# Nanobody substitutions against a BON domain-containing protein

The target is a BON domain-containing protein from Actinomycetes, possibly a single domain of it: MLDALPVTDIGKPYKLTLRADATRRAIAEALAPFNGVTVDAVIEDGTVVAIVTLMSEVDKTRVTATLSRYTVPFRLTFQGNS

The starting nanobody, numbered sequentially along its chain: QVQLQESGGGLVQPGGSLRLSCAASGDISNIYAMGWYRQAPGHQRELVAVKYINGVTKYTESVKGRFTISRDNARKMVYLQMNSLKPEDTAVYYCNARDGLYSGFGTEEYNYWGQGTQVTVSS

The predicted pose of the binder on its target:
């Protein structure tokens, strides 16, 4: 049938993948004013968790405040002490 | 920093019930999930139950229908109600909290753990 659709009946993994992408885009839009912020999303234990990467701790408080409007779980990570 | 303190473990007969409590203190503003793990001697620590801030819960298969995780955000508490206990549930139970802040600074181990509470199910 369709190899591009791993679950044809809109099963749970397929719906979560769509939700993860939608979450990533919504969070990226909300954080667009911040320089150097990137957003990804992963599936963890059956739910979407946003992964927000900052260039600097300077932005931490403002980003956290912005994200507090959402009920989606998120992690903040920091680019590079490597 | 987050500190976790478990209580409610003990000795119980098969078929009995226990309620574990975990009190969180410190800055929990970035904790996105809290849960319970257990470890029996000679075994790896395994997930028992986890509850995410969006309400999603997950249980390991062997406890579904018998255990219930709940959370009281105002009191910074998470609970595990354990019913119909079996000898196979004997383990040290650990409270766990996953912190989303600073998780990228060198490790994914900004997971906080309590010191554990013993649950023994035996005649």

All structures and binding changes here are computed by modelling each variant, not measured.

## Step 1: Y52H+I53V

How does the starting nanobody respond to two smaller side chains in CDR2?

Result: Predicted affinity decreases. In the baseline, binder Tyr52 hydrogen-bonds to target Glu44 and Asp45 and lies against Thr47 and Pro73, while binder Ile53 also meets that proline. The variant cannot be placed reliably. Smaller side chains may cover this patch less well.

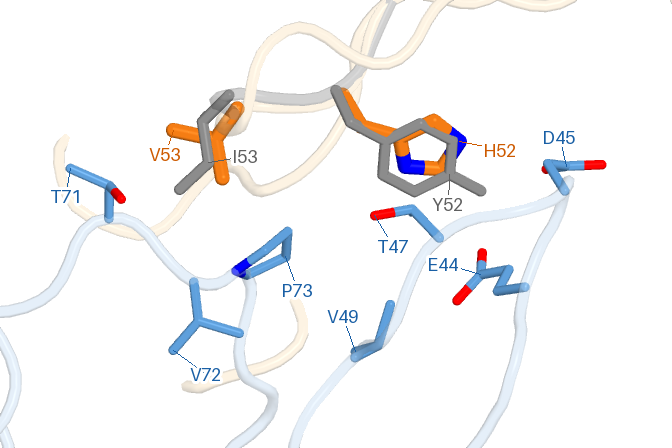
Y52H+I53V overlaid on the baseline pose near target Glu44, Asp45 and Pro73, with old side chains gray, new ones orange and target residues blue. Dashes in these pictures mark polar contacts in a single prediction; only those that persist from model to model count as bonds in the text.

## Step 2: G100D+L101I

What follows from an aspartate and an isoleucine side by side in CDR3?

Result: The calculation disfavors the pair. Binder Gly100 makes a backbone-to-backbone hydrogen bond with target Leu76, in a strand, and binder Leu101 rests against target Lys60 and Leu76. The variant's position is uncertain. Aspartate could hinder the close backbone approach, but its effect is not isolated.

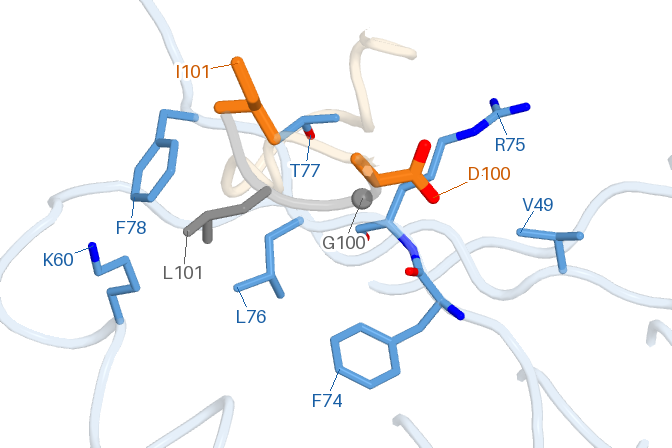
G100D+L101I overlaid on the baseline pose near target Lys60 and Leu76.

## Step 3: Y52K+V56N+G100D+F105H

How do polar replacements across CDR2 and CDR3 fare?

Result: They are predicted to impair binding, and no dependable pose emerges. The set replaces binder Tyr52 and Gly100, along with Val56, which touches target Thr47, and Phe105, which grazes target Asn81. Lysine might seem suited to the target's Glu44 and Asp45, but any benefit is hidden in this combination.

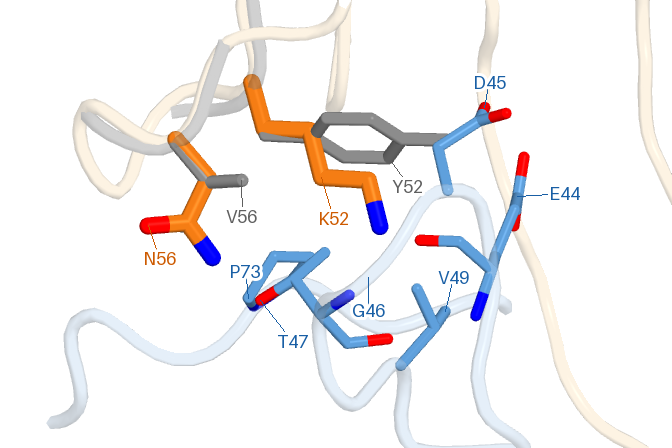
Y52K+V56N overlaid on the baseline pose near target Glu44, Asp45 and Thr47.

## Step 4: Y52G

What happens when this CDR2 side chain is removed altogether?

Result: Predicted affinity falls. Glycine offers neither the hydrogen bonds nor the ring that binder Tyr52 presents to target Glu44, Asp45, Thr47 and Pro73, and the docking becomes uncertain. This single substitution suggests that the side chain helps anchor the complex.

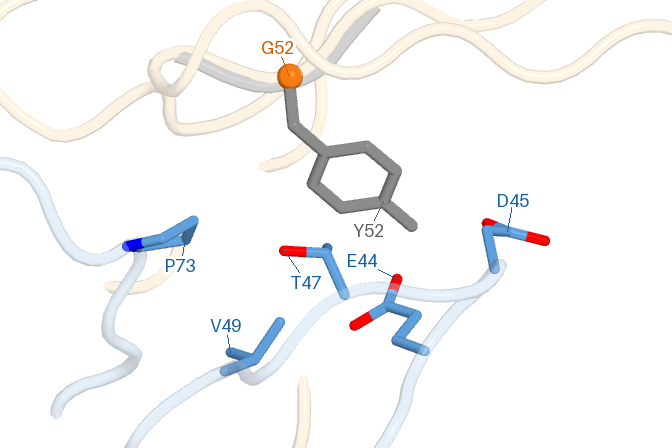
Y52G overlaid on the baseline pose near target Glu44, Asp45, Thr47 and Pro73.

## Step 5: N30K+N54Q

What do longer polar side chains do in CDR1 and CDR2?

Result: This variant is disfavored by the calculation. Binder Asn30 only brushes target Thr64, whereas binder Asn54 hydrogen-bonds to target Thr47 and touches Pro73. Glutamine's extra carbon may misplace the amide, though without a reliable pose neither substitution can be singled out.

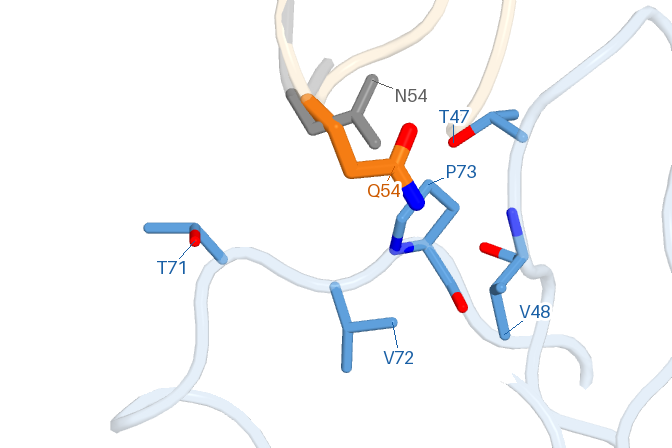
N54Q overlaid on the baseline pose near target Thr47 and Pro73.

## Step 6: Y102A

How does trimming a CDR3 tyrosine to alanine affect the design?

Result: Predicted affinity increases, and Y102A enters the baseline. Binder Tyr102 has only glancing contact with target Leu76 and Phe78, and Ala102 has similarly little with target Lys60. These contacts do not explain the gain; removing an underused ring may let the loop settle more easily.

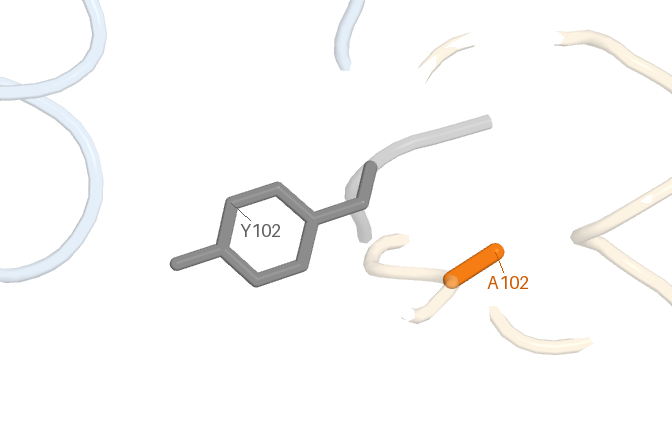
Y102A with the old binder overlaid on the new pose, with no target residue close enough to draw.

## Step 7: L101I+E109P

With Ala102 in place, what do isoleucine and proline do in CDR3?

Result: The pair is predicted to improve binding, and both carry forward. Binder Ile101 keeps leucine's contacts with target Lys60 and Leu76 and adds Phe74. Binder Pro109 lies against target Arg75, where Glu109 had no lasting partner, and binder Thr107 gains a backbone hydrogen bond to that arginine.

Proline may stiffen the loop in a useful shape, though the credit is shared. L101I also appears in step 2, a reminder that a combination's outcome need not describe each member.

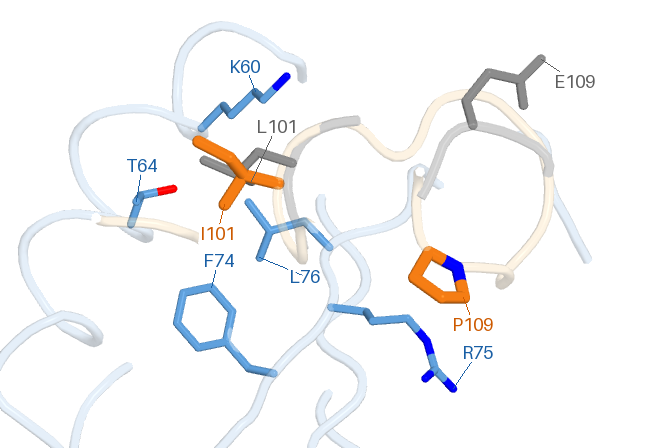
L101I+E109P near target Lys60, Phe74, Arg75 and Leu76.

## Step 8: N30L+Y52F+I53T+F105D

What comes of changing all three CDRs together?

Result: Predicted affinity increases greatly, and all four substitutions join the baseline. Binder Leu30 finds a hydrophobic partner in target Phe74. Binder Phe52 gives up tyrosine's hydrogen bonds but keeps the ring against target Glu44, Asp45, Thr47 and Pro73. Binder Thr53 loosens contact with target Thr71 and Pro73, and binder Asp105, like the phenylalanine before it, stays peripheral.

Elsewhere in the binder, Ala102 now meets target Arg75, while Gly104 and Gly106 gain backbone hydrogen bonds to target Thr77 and Arg75, respectively. Closer seating of CDR3 along the strand plausibly contributes, but no single substitution can claim the gain.

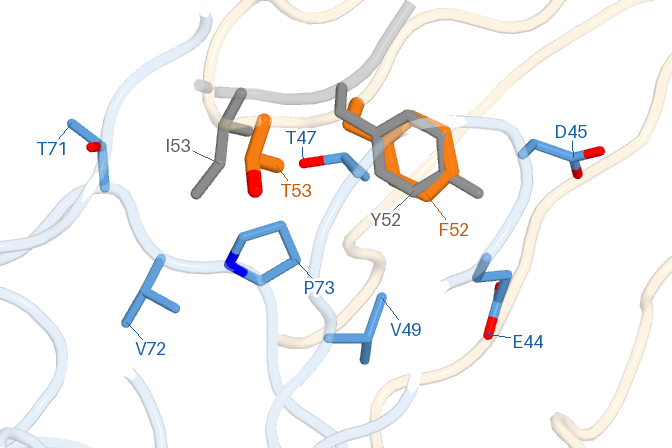
Y52F+I53T near target Glu44, Asp45, Thr47, Thr71 and Pro73.

## Step 9: Y32F+N54R+R98N+G100R

How does redistributing polar and charged groups across the CDRs turn out?

Result: The calculation strongly disfavors it and yields no trustworthy pose. Phenylalanine lacks the hydroxyl of binder Tyr32, which hydrogen-bonds to target Glu44 and Arg75. Asparagine cannot reproduce the salt bridges from binder Arg98 to target Glu44 and Asp45. Bulky arginines also replace binder Asn54 and Gly100, so several causes are possible.

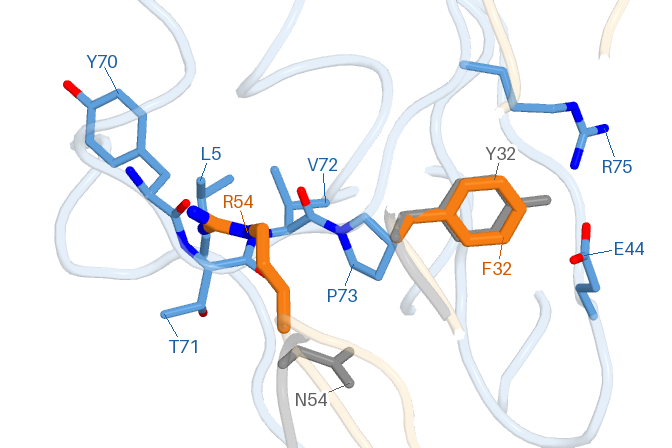
Y32F+N54R overlaid on the baseline pose near target Glu44, Pro73 and Arg75.

## Step 10: L30F+G106L

What does extra hydrophobic bulk do in CDR1 and CDR3?

Result: Predicted affinity drops sharply. Binder Phe30 contacts target Thr64, in a helix, in place of Phe74. Binder Leu106 loses glycine's backbone hydrogen bond to target Arg75. The bonds from binder Gly104 and Thr107 also disappear, as does Ala102's contact with that arginine, suggesting that CDR3 no longer fits closely along the strand.

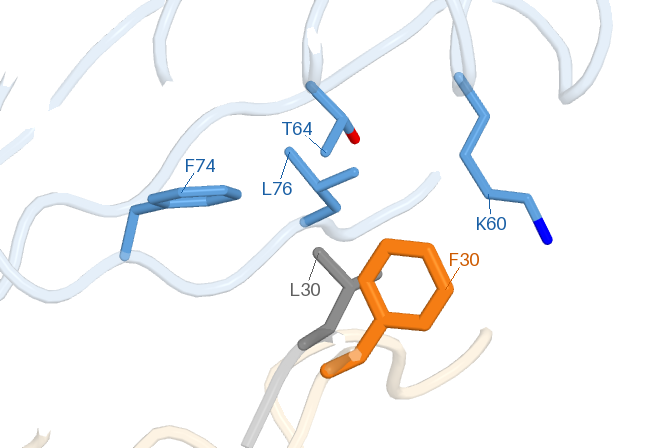
L30F near target Thr64 and Phe74.

## Step 11: V56H+G100F

How do rings fare in place of two small residues in CDR2 and CDR3?

Result: They are predicted to impair binding severely. Binder Val56 ordinarily sits against target Thr47, and binder Gly100 pairs with the backbone of target Leu76. Either ring could crowd its site, but the variant's placement is too uncertain to tell.

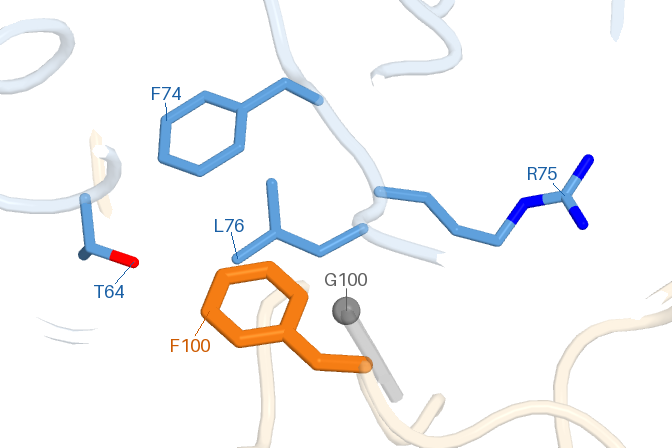
G100F near target Phe74, Arg75 and Leu76.

## Step 12: N54S+G100A

What about modest changes, to serine in CDR2 and alanine in CDR3?

Result: Predicted affinity decreases steeply, with no well-defined pose. Serine may be too short to replace binder Asn54's hydrogen bond to target Thr47, and even a methyl at binder position 100 may obstruct pairing with target Leu76. Every variant replacing Gly100 or Asn54 is disfavored, although each carries other changes.

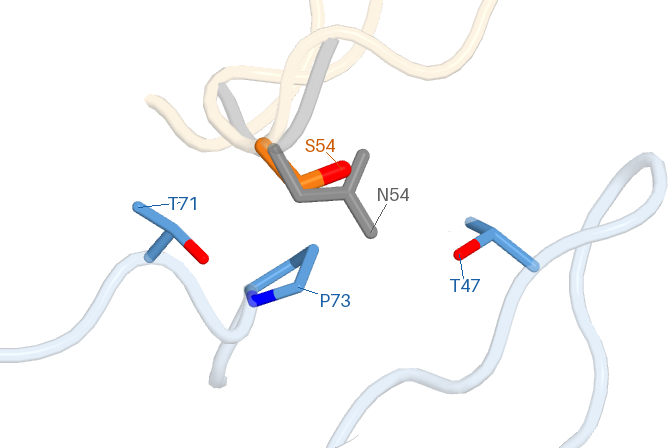
N54S overlaid on the baseline pose near target Thr47, Thr71 and Pro73.

## Step 13: F52R+G104H+G106N+P109E

What follows from an arginine in CDR2 and three polar residues in CDR3?

Result: The set is heavily disfavored by the calculation, which cannot place it reliably. It removes the binder's Phe52 ring, both glycines that bond to target Thr77 and Arg75, and the proline resting on that arginine. As in step 3, a positive charge intended by its chemistry for acidic partners does not rescue the combination.

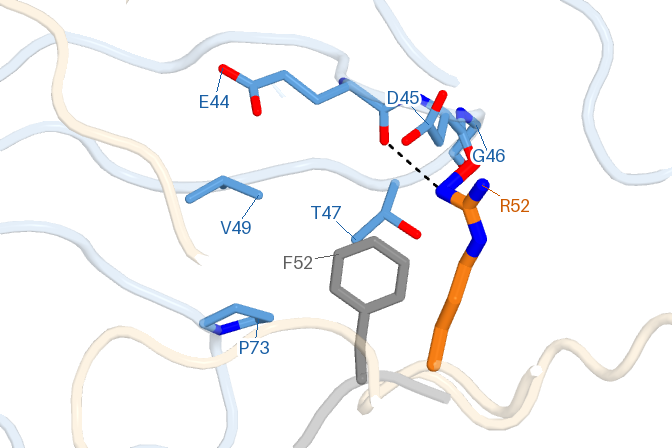
F52R near target Glu44, Asp45, Thr47 and Pro73.

## Step 14: N111K

What does a lysine do near the end of CDR3?

Result: It is predicted to impair binding. Neither Asn111 nor Lys111 of the binder holds a steady target contact, yet binder Gly104 loses its hydrogen bond to target Thr77. The effect seems indirect, perhaps through loop shape or charge.

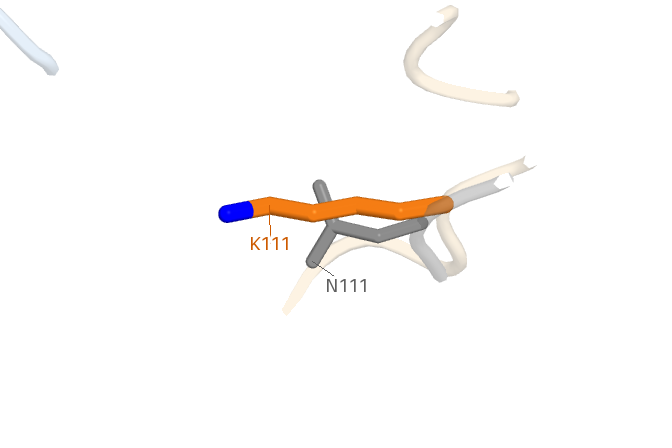
N111K, with no target residue close enough to draw.

## Step 15: F52Y+G104N

How does restoring the CDR2 tyrosine combine with an asparagine in CDR3?

Result: Predicted affinity decreases greatly. Binder Tyr52 regains hydrogen bonds to target Glu44 and Asp45 and also touches Val49. However, binder Asn104 loses glycine's bond to target Thr77, and binder Ala102 loses both its contact with target Arg75 and a backbone hydrogen bond with Leu76. The lost contacts point toward CDR3, though the two substitutions are not separated.

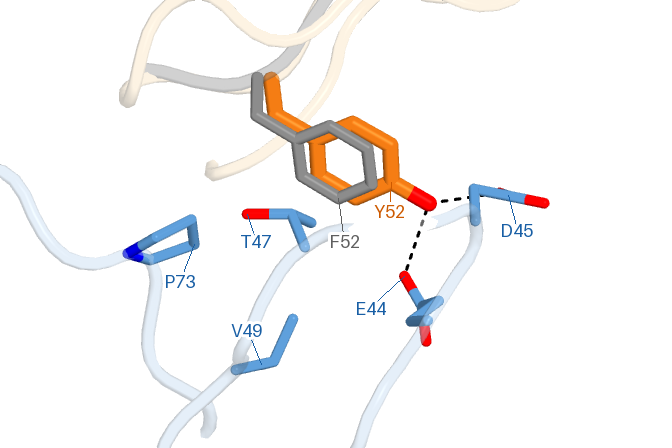
F52Y near target Glu44, Asp45, Val49 and Pro73.

## Step 16: F52L

How does an aliphatic side chain compare with the CDR2 ring?

Result: The calculation strongly disfavors leucine. Binder Leu52 still reaches target Thr47 and Pro73 but leaves Glu44 and Asp45. Nearby, binder Val50 loses target Asp45, and binder Asn54 loses target Thr47 and Pro73. New contacts from binder Ile101 to target Phe78 and binder Pro109 to target Glu44 do not compensate. A broad, flat ring appears to seat CDR2 in a way that hydrophobicity alone cannot.

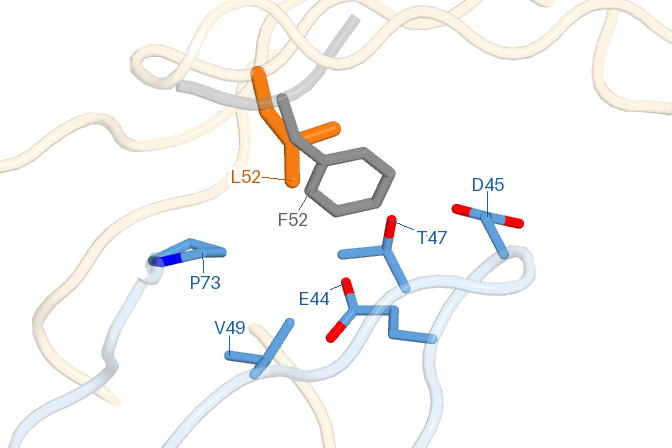
F52L near target Glu44, Asp45, Thr47 and Pro73.

## Step 17: I101E

What happens when the CDR3 isoleucine at this position becomes acidic?

Result: A large loss of affinity is predicted. Binder Glu101 leaves target Lys60 and Leu76 and hydrogen-bonds to Thr77 and the Phe78 backbone, forming no salt bridge with the lysine. Binder Ala102 loses target Arg75, and binder Gly104 loses its bond to target Thr77. The site seems to need nonpolar contact, presumably with the leucine and the lysine's hydrocarbon stem.

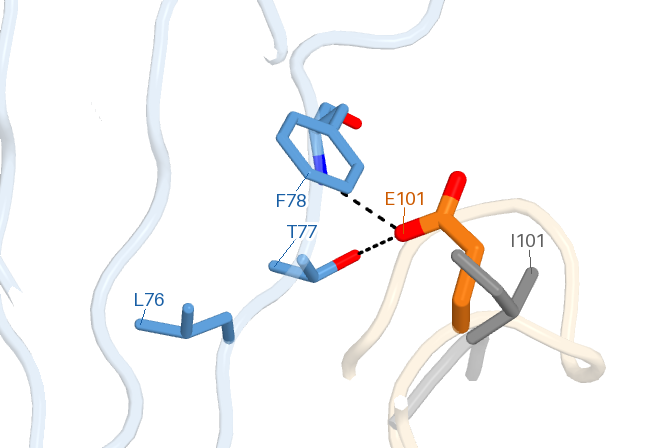
I101E with the old binder overlaid on the new pose, near target Leu76, Thr77 and Phe78.

## The resulting design

The best design is the baseline from step 8, carrying N30L+Y52F+I53T+L101I+Y102A+F105D+E109P. Its interface is modelled with confidence, and its predicted binding is far stronger than the starting nanobody's.

Its sequence is: QVQLQESGGGLVQPGGSLRLSCAASGDISLIYAMGWYRQAPGHQRELVAVKFTNGVTKYTESVKGRFTISRDNARKMVYLQMNSLKPEDTAVYYCNARDGIASGDGTEPYNYWGQGTQVTVSS

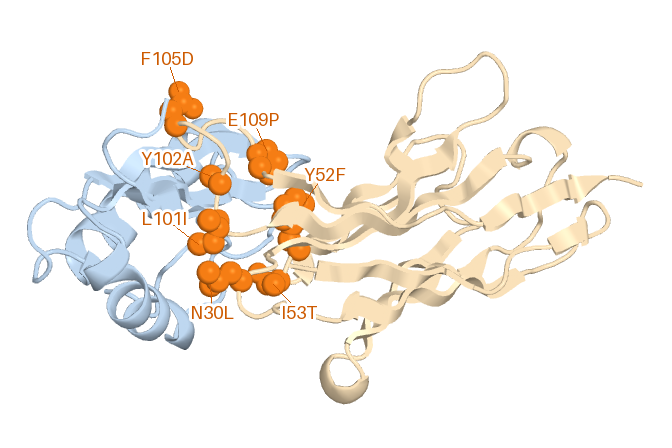
The final complex, with the target pale blue, the binder pale orange and side chains that differ from the start as orange spheres.

## What this target wants from a binder

Around target Glu44, Asp45, Thr47 and Pro73, the predictions favor a six-membered aromatic ring at binder position 52, with phenylalanine in the best design. That design also keeps binder Tyr32 hydrogen-bonded to target Glu44 and Arg75, and binder Asn54 to target Thr47, with Val50 and Val56 adding nonpolar contact. Binder Arg98 forms salt bridges to both target acids, and binder Lys58 to Asp45. These supporting residues are not tested individually.

Along the target strand from Phe74 to Thr77, the predictions favor a CDR3 that can bring its backbone close: glycines at binder positions 100, 104 and 106, alanine at 102, and a backbone hydrogen bond from Thr107. Medium-sized nonpolar residues complete the fit, with binder Leu30 on target Phe74, binder Ile101 on target Lys60 and Leu76, and binder Pro109 on target Arg75.

The calculation disfavors losing the ring at binder position 52, an acid at 101, lysine at 111, and combinations that replace those glycines or Asn54. New hydrogen bonds or added bulk do not pay off in these models when CDR3 loses its hold on the strand.